Shaping a helical minibinder to the surface of a globin

A phenylalanine, with an aspartate as its next neighbor, marks the site considered here on a globin from Limnobacter sp. CACIAM 66H1. Nearby helices supply leucines, a valine and an alanine, with polar and charged residues around them. All structures and binding effects described here are computed, and none has been measured.

Target sequence: MKSIRSFVAAIAIIMSIPLSAQAGSEKSLYEQLGGKESIRTVMDDFVVRLKADPRIGDQFAATNADRLASQLTDQVCEAAGGPCKYVGLDMKAAHAGMTITKAHFNALVEVLQVSMNAHSVPFDVQLEVLSMLAPMHRDVITVR

Starting binder, 80 residues: NLSEEELLEKALKLYEEIMEIIKEIREEFPEDEEAETYGNVARNYREKLEKLDKKTAVRDFRKFKRIVREYFEKLREEAQ

Computed backbone of the complex, before any changes:
Amino acid sequence: MKSIRSFVAAIAIIMSIPLSAQAGSEKSLYEQLGGKESIRTVMDDFVVRLKADPRIGDQFAATNADRLASQLTDQVCEAAGGPCKYVGLDMKAAHAGMTITKAHFNALVEVLQVSMNAHSVPFDVQLEVLSMLAPMHRDVITVR
Amino acid sequence: NLSEEELLEKALKLYEEIMEIIKEIREEFPEDEEAETYGNVARNYREKLEKLDKKTAVRDFRKFKRIVREYFEKLREEAQ
Repeated sequence: MKSIRSFVAAIAIIMSIPLSAQAGSEKSLYEQLGGKESIRTVMDDFVVRLKADPRIGDQFAATNADRLASQLTDQVCEAAGGPCKYVGLDMKAAHAGMTITKAHFNALVEVLQVSMNAHSVPFDVQLEVLSMLAPMHRDVITVR
Repeated sequence: NLSEEELLEKALKLYEEIMEIIKEIREEFPEDEEAETYGNVARNYREKLEKLDKKTAVRDFRKFKRIVREYFEKLREEAQ
């Protein structure tokens, strides 16, 4: 089994490529996502779609939607350079009682992209968000 | 000033380069599961390519290639 390490610090180092390295862009990822209220709107949409999805929704049936959306918002906001602090459980602890497969994680990513598309998040911004989330799959996937 | 056809060819080449990096990750790190997620996202975007603005698609695939390459470097560093 490979060493388990905090993804937050590693994600921050890997995602330190500034948007200013792209020609003509001066906006941070947080600003490109539209700030905390826009992120929350996407997360509310995502949580509704997630819980309704026939592939993975049963894993989240008992999960409080408002709390999940709030925690996801803080997580994305903080990772994107916003003013928020995620204070919930790390991803491994938060998913310890779940039976999340690789197929479930891929469906989760697809559902998130549907929500981001519904709220006009450009694909290049979606890639930044996915870069923050994809490393977390090792702590989210509980069944290999 | 690339034509739409030349931009499409460039975007497709970048897609192939992304998928090659993903293949290398899976060969060097056969227990890694994140690469499959990147592959699925790239394939889904590639399927829409004919309908997308081609300058935007080239920019997006360049960013995606950097993301996947940096992930590969991270895996190698963690394995050391």

At the outset, the binder's helices 2 and 3 meet the target's nonpolar residues: binder V41, Y45 and D60 touch target F123, while binder F64 and I67 rest on target L127. Binder E33, E36, K63 and E78 form salt bridges. Each step makes one change to the template, meaning the best design so far, and is judged against it.

Step 1. I67Y, in helix 3, underperforms in silico. The isoleucine lies against target L127, whereas the tyrosine variant cannot be placed on the target with confidence. A long ring with a polar tip may fit poorly where a compact aliphatic group sits, though there are no reliable new contacts to confirm this. The template keeps I67.

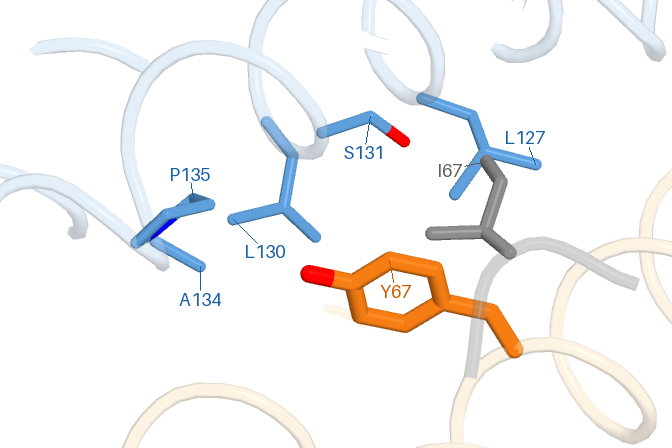
I67Y near target L127, L130 and S131, with the old side chain in gray, the new one in orange and target residues in blue. Each close-up shows one of several predicted models, with close polar atoms joined by dashes; some don't hold up in repeat predictions, and the text doesn't count them.

Step 2. With R59K, also in helix 3, predicted affinity falls. The arginine only grazes target D124, and the lysine variant has no dependable modelled position. Both side chains are positive, and so faint a contact does not explain the loss. R59 stays.

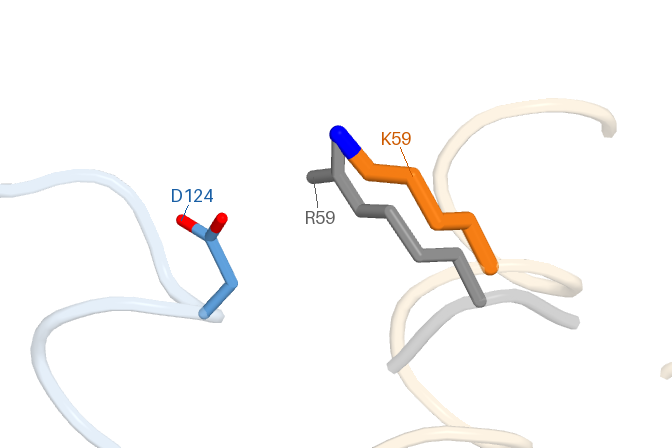
R59K beside target D124.

Step 3. V41F, in helix 2, is predicted to stabilize the complex. The valine touches target Q113, F123 and L130. The phenylalanine keeps these partners and also reaches V109, Q126 and L127, while binder N44 gains a hydrogen bond to target Q113. The ring probably fills a largely nonpolar hollow that valine is too short to occupy. F41 enters the template.

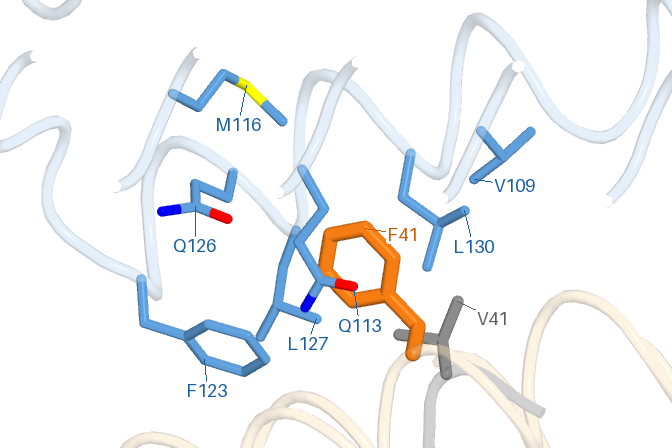
V41F among target V109, Q113, F123, Q126, L127 and L130.

Step 4. N40Y, one position earlier, is predicted to be severely damaging. The asparagine makes only glancing contact with target N106, and with tyrosine the arrangement of the complex becomes uncertain. This polar margin may be unable to accommodate a bulky ring. The change is discarded.

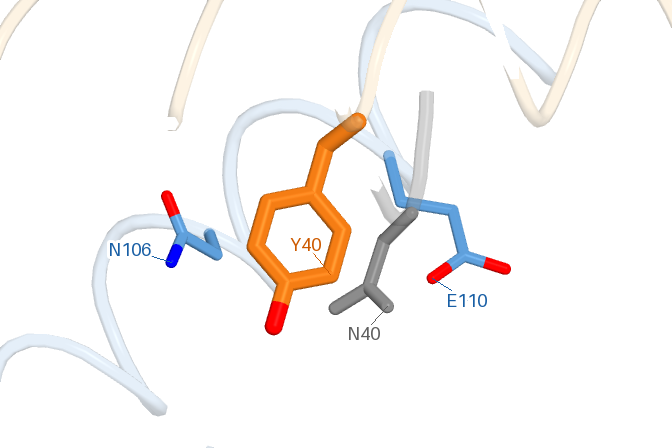
N40Y near target N106 and E110.

Step 5. E34F, in the loop before helix 2, outperforms the template in silico. The glutamate's packing is by now limited to target A134, but the phenylalanine lies against F105, L130, L133, A134 and H137. Binder E33 trades its contact with target H137 for one with I141, and binder Y38 leaves A134. This mostly hydrophobic patch plausibly prefers a ring to a carboxylate, which is costly to strip of water. The template takes F34.

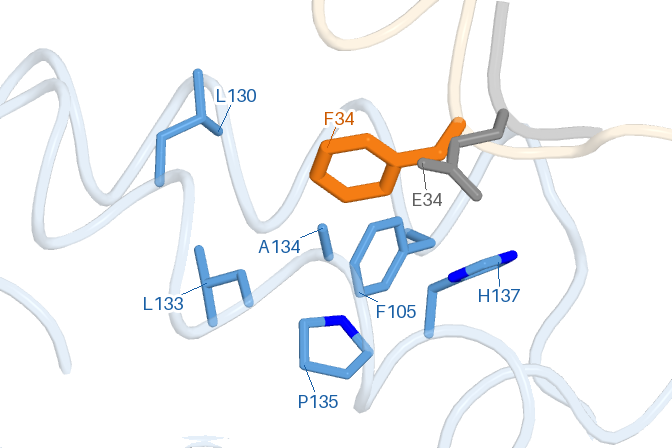
E34F among target F105, L130, L133, A134 and H137.

Step 6. L7Y leaves predicted affinity about where it was. The position lies in helix 1, and neither leucine nor tyrosine makes lasting contact with the target, which is consistent with the lack of effect. L7 remains.

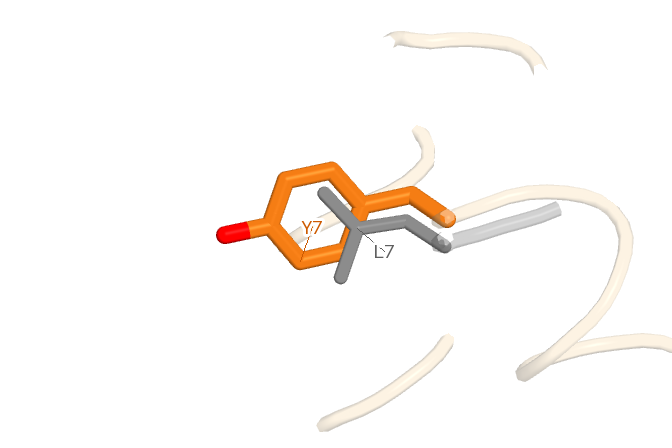
L7Y, with no target residue close enough to be drawn.

Step 7. Y45L, in helix 2, is predicted to be tolerated. Leucine rests on target F123 as tyrosine does, although binder F41 and K63 lose touch with target L127. A nonpolar surface seems sufficient here, with no need for the ring or its hydroxyl. Since nothing is gained, the template retains Y45.

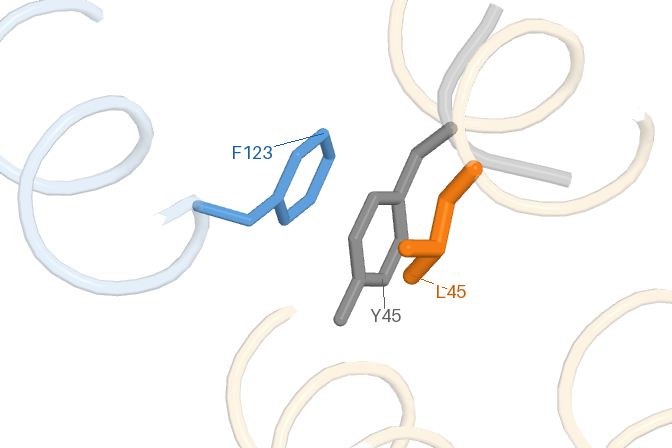
Y45L next to target F123.

Step 8. D60R, in helix 3, makes the modelled interaction much weaker. The aspartate touches target F123 and sits near the like charge of D124. Arginine keeps the F123 contact and forms a salt bridge with D124, but the other end of the interface rearranges. The backbone of binder E31 gains a hydrogen bond to target K102, and binder D32 gains one to H137. Meanwhile binder E33 loses its packing and salt bridge with target R144, and binder E36 stops packing against K102. The long side chain may shift the binder at a cost that the new ion pair cannot repay. The change is dropped.

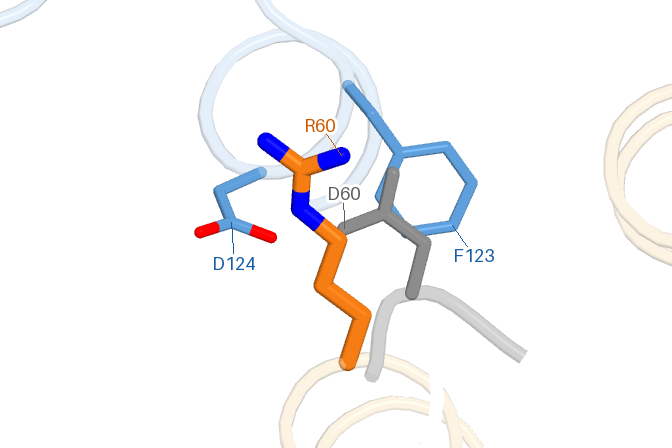
D60R beside target F123 and D124.

Step 9. With D60N, predicted affinity rises. Asparagine touches target F123 just as aspartate does, but no longer sets a negative charge beside D124. Read together with step 8, this suggests that the position benefits from losing the repulsion while keeping its size. N60 is carried forward.

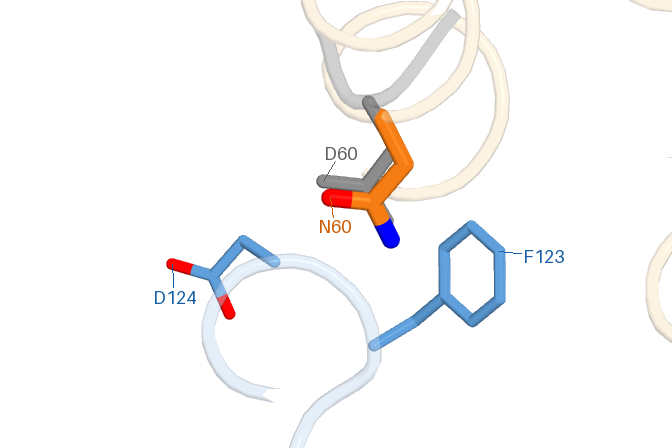
D60N beside target F123 and D124.

Step 10. K48Q, in helix 2, makes no appreciable difference in silico. Lysine and glutamine each just brush target N117, so the charge at this peripheral position appears to matter little. The template keeps K48.

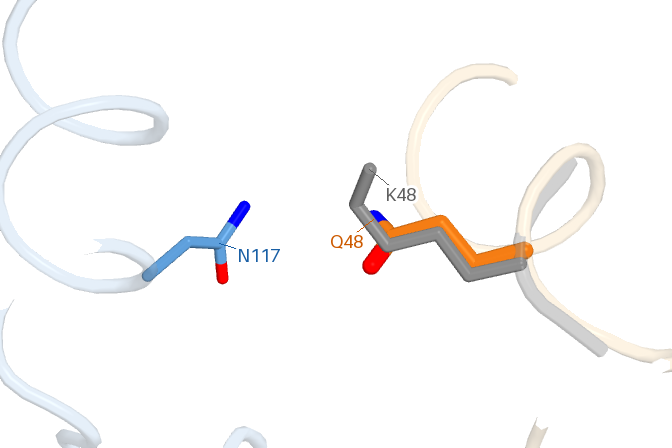
K48Q near target N117.

Step 11. F34Y is predicted to be neutral. Tyrosine covers the same target residues as phenylalanine and adds a hydrogen bond to the backbone of L130, while binder Y71 comes against target A134. The new bond may merely offset the cost of taking the hydroxyl out of water, leaving the shared ring as the useful feature. F34 stays.

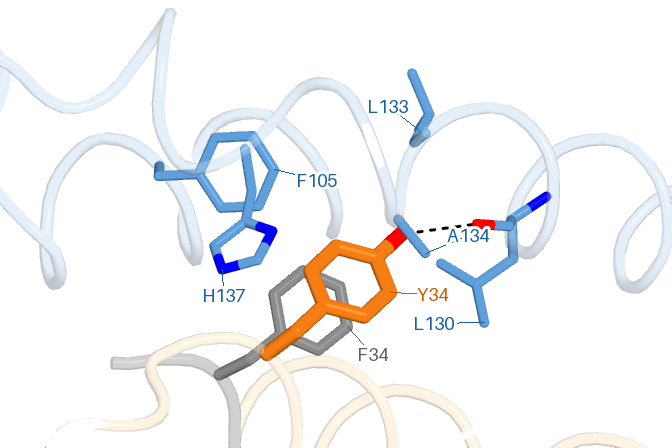
F34Y among target F105, L130, L133, A134 and H137.

Step 12. After R69K, in helix 3, the modelled interaction is essentially unchanged. The positive charge is conserved, and neither side chain engages the target consistently. R69 remains in the template.

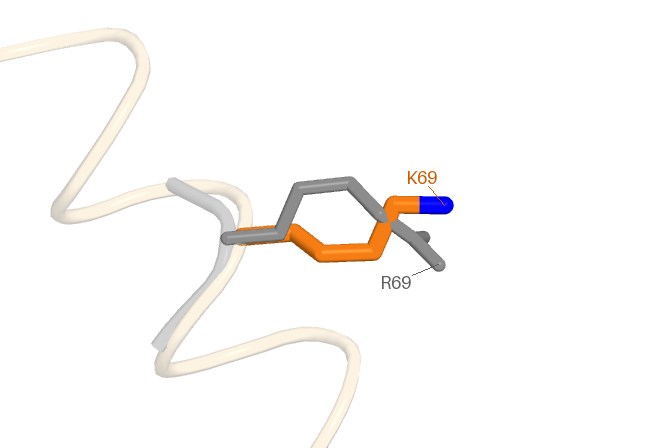
R69K, with no target residue near enough to be shown.

Step 13. N40H is predicted to destabilize the complex. The asparagine skims target N106 and Q113, whereas histidine presses against E110. Binder Y71 gains contact with target A134, but the backbone of binder F41 loses its hydrogen bond to target Q113. As with tyrosine in step 4, a ring here may disturb the seating of helix 2, with the smaller ring doing less harm. N40 is retained.

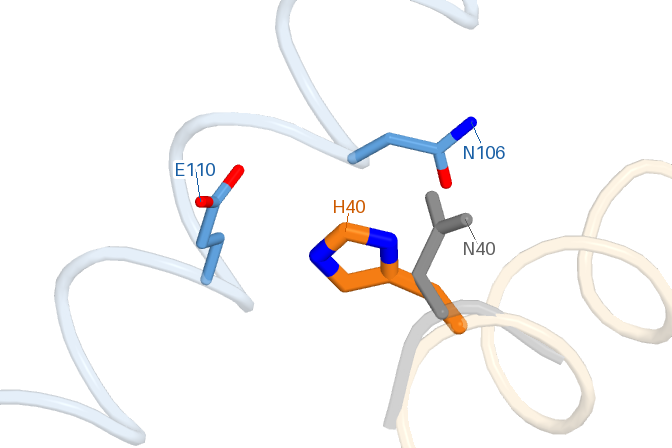
N40H near target N106 and E110.

Step 14. Y38M, in helix 2, is predicted to be advantageous. The tyrosine packs against target L130, which methionine hardly reaches, yet binder T37 gains contact with target F105. The contacts at position 38 alone do not account for the benefit. Possibly the slimmer, flexible side chain lets its neighbors settle more closely. M38 joins the template.

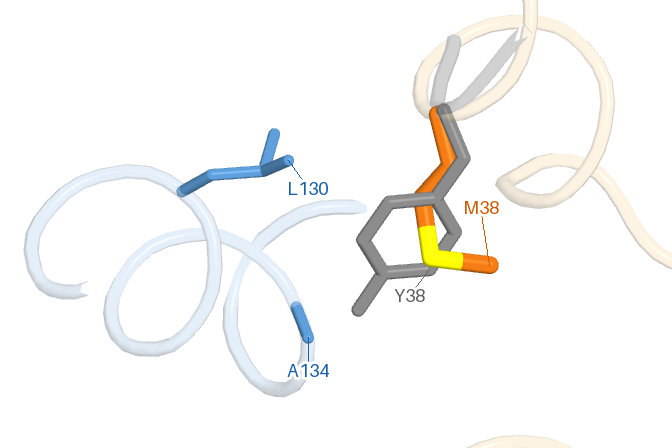
Y38M near target L130 and A134.

Step 15. E36D, near the start of helix 2, is tolerated in silico. The shorter aspartate preserves the salt bridge with target K102 and also packs against that lysine. Either acid appears able to supply the charge, and the template keeps E36.

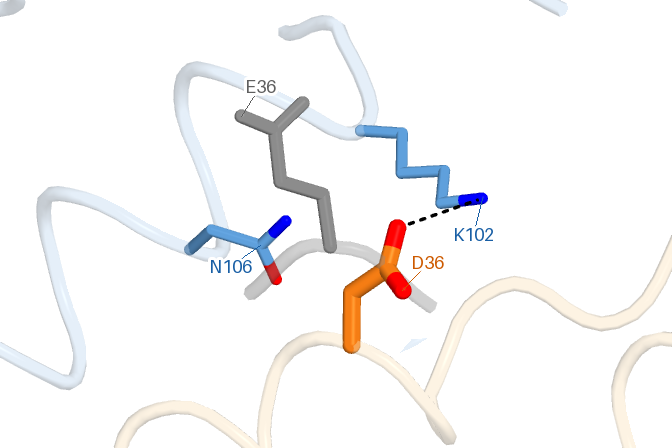
E36D near target K102 and N106.

Step 16. With F41M, predicted affinity falls sharply. Methionine still touches target Q113, F123, Q126, L127 and L130, but gives up the phenylalanine's contacts with V109 and M116 and the backbone hydrogen bond to Q113. Binder T37 also loses target F105, and binder N44 loses its bond to Q113. Since valine also underperforms phenylalanine in silico, the hollow seems to call for a broad, rigid ring as well as hydrophobicity. F41 stays.

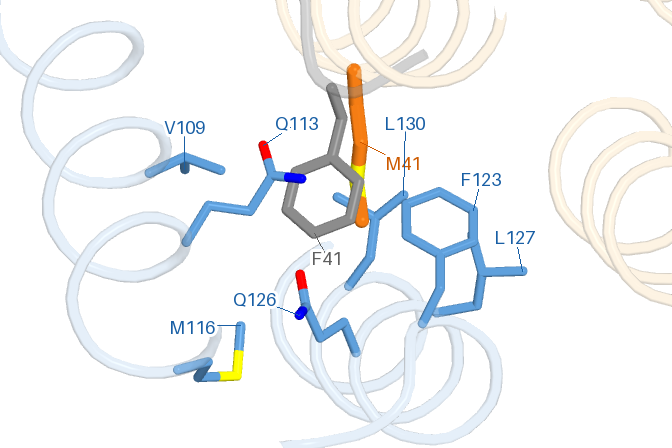
F41M among target V109, Q113, M116, F123, Q126, L127 and L130.

The best design overall combines V41F, E34F, D60N and Y38M. It far outperforms the starting binder in silico, and its interface is predicted with confidence.

Final sequence: NLSEEELLEKALKLYEEIMEIIKEIREEFPEDEFAETMGNFARNYREKLEKLDKKTAVRNFRKFKRIVREYFEKLREEAQ

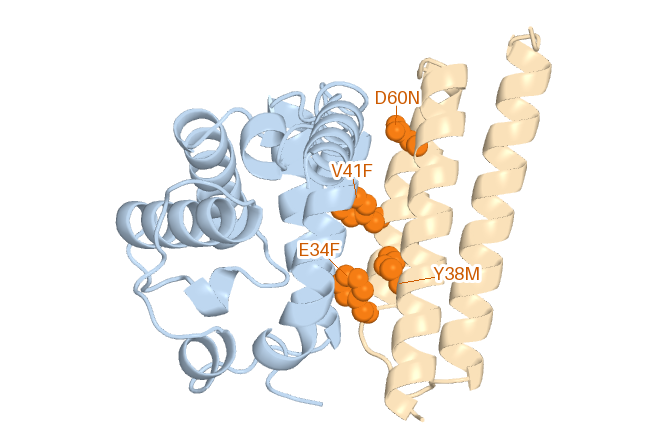
The whole final complex, with the target in pale blue, the binder in pale orange and the side chains that differ from the start as orange spheres.

For this target, the predictions favor aromatic anchors at binder positions 41 and 34. Position 41 is best served by phenylalanine, set among target V109, M116, F123, L127 and L130. Position 34 takes phenylalanine or tyrosine against target F105, L130, L133, A134 and H137. Between them, methionine is preferred to tyrosine at 38. Tyrosine or leucine at 45, together with F64 and I67, extends the nonpolar cover over target F123 and L127, and a small neutral amide suits position 60 beside target D124.

Polar contacts surround this core. Binder T37 and N44 form hydrogen bonds to target N106 and Q113, an acid at 36 pairs with K102, and binder E33, K63 and E78 pair with target R144, E128 and R138, respectively. Of these binder positions, only 36 is varied directly. The predictions disfavor tyrosine or histidine at 40, valine or methionine at 41, glutamate at 34, tyrosine at 67 and lysine at 59. They also weigh against aspartate at 60, and strongly against arginine there, despite the salt bridge it offers.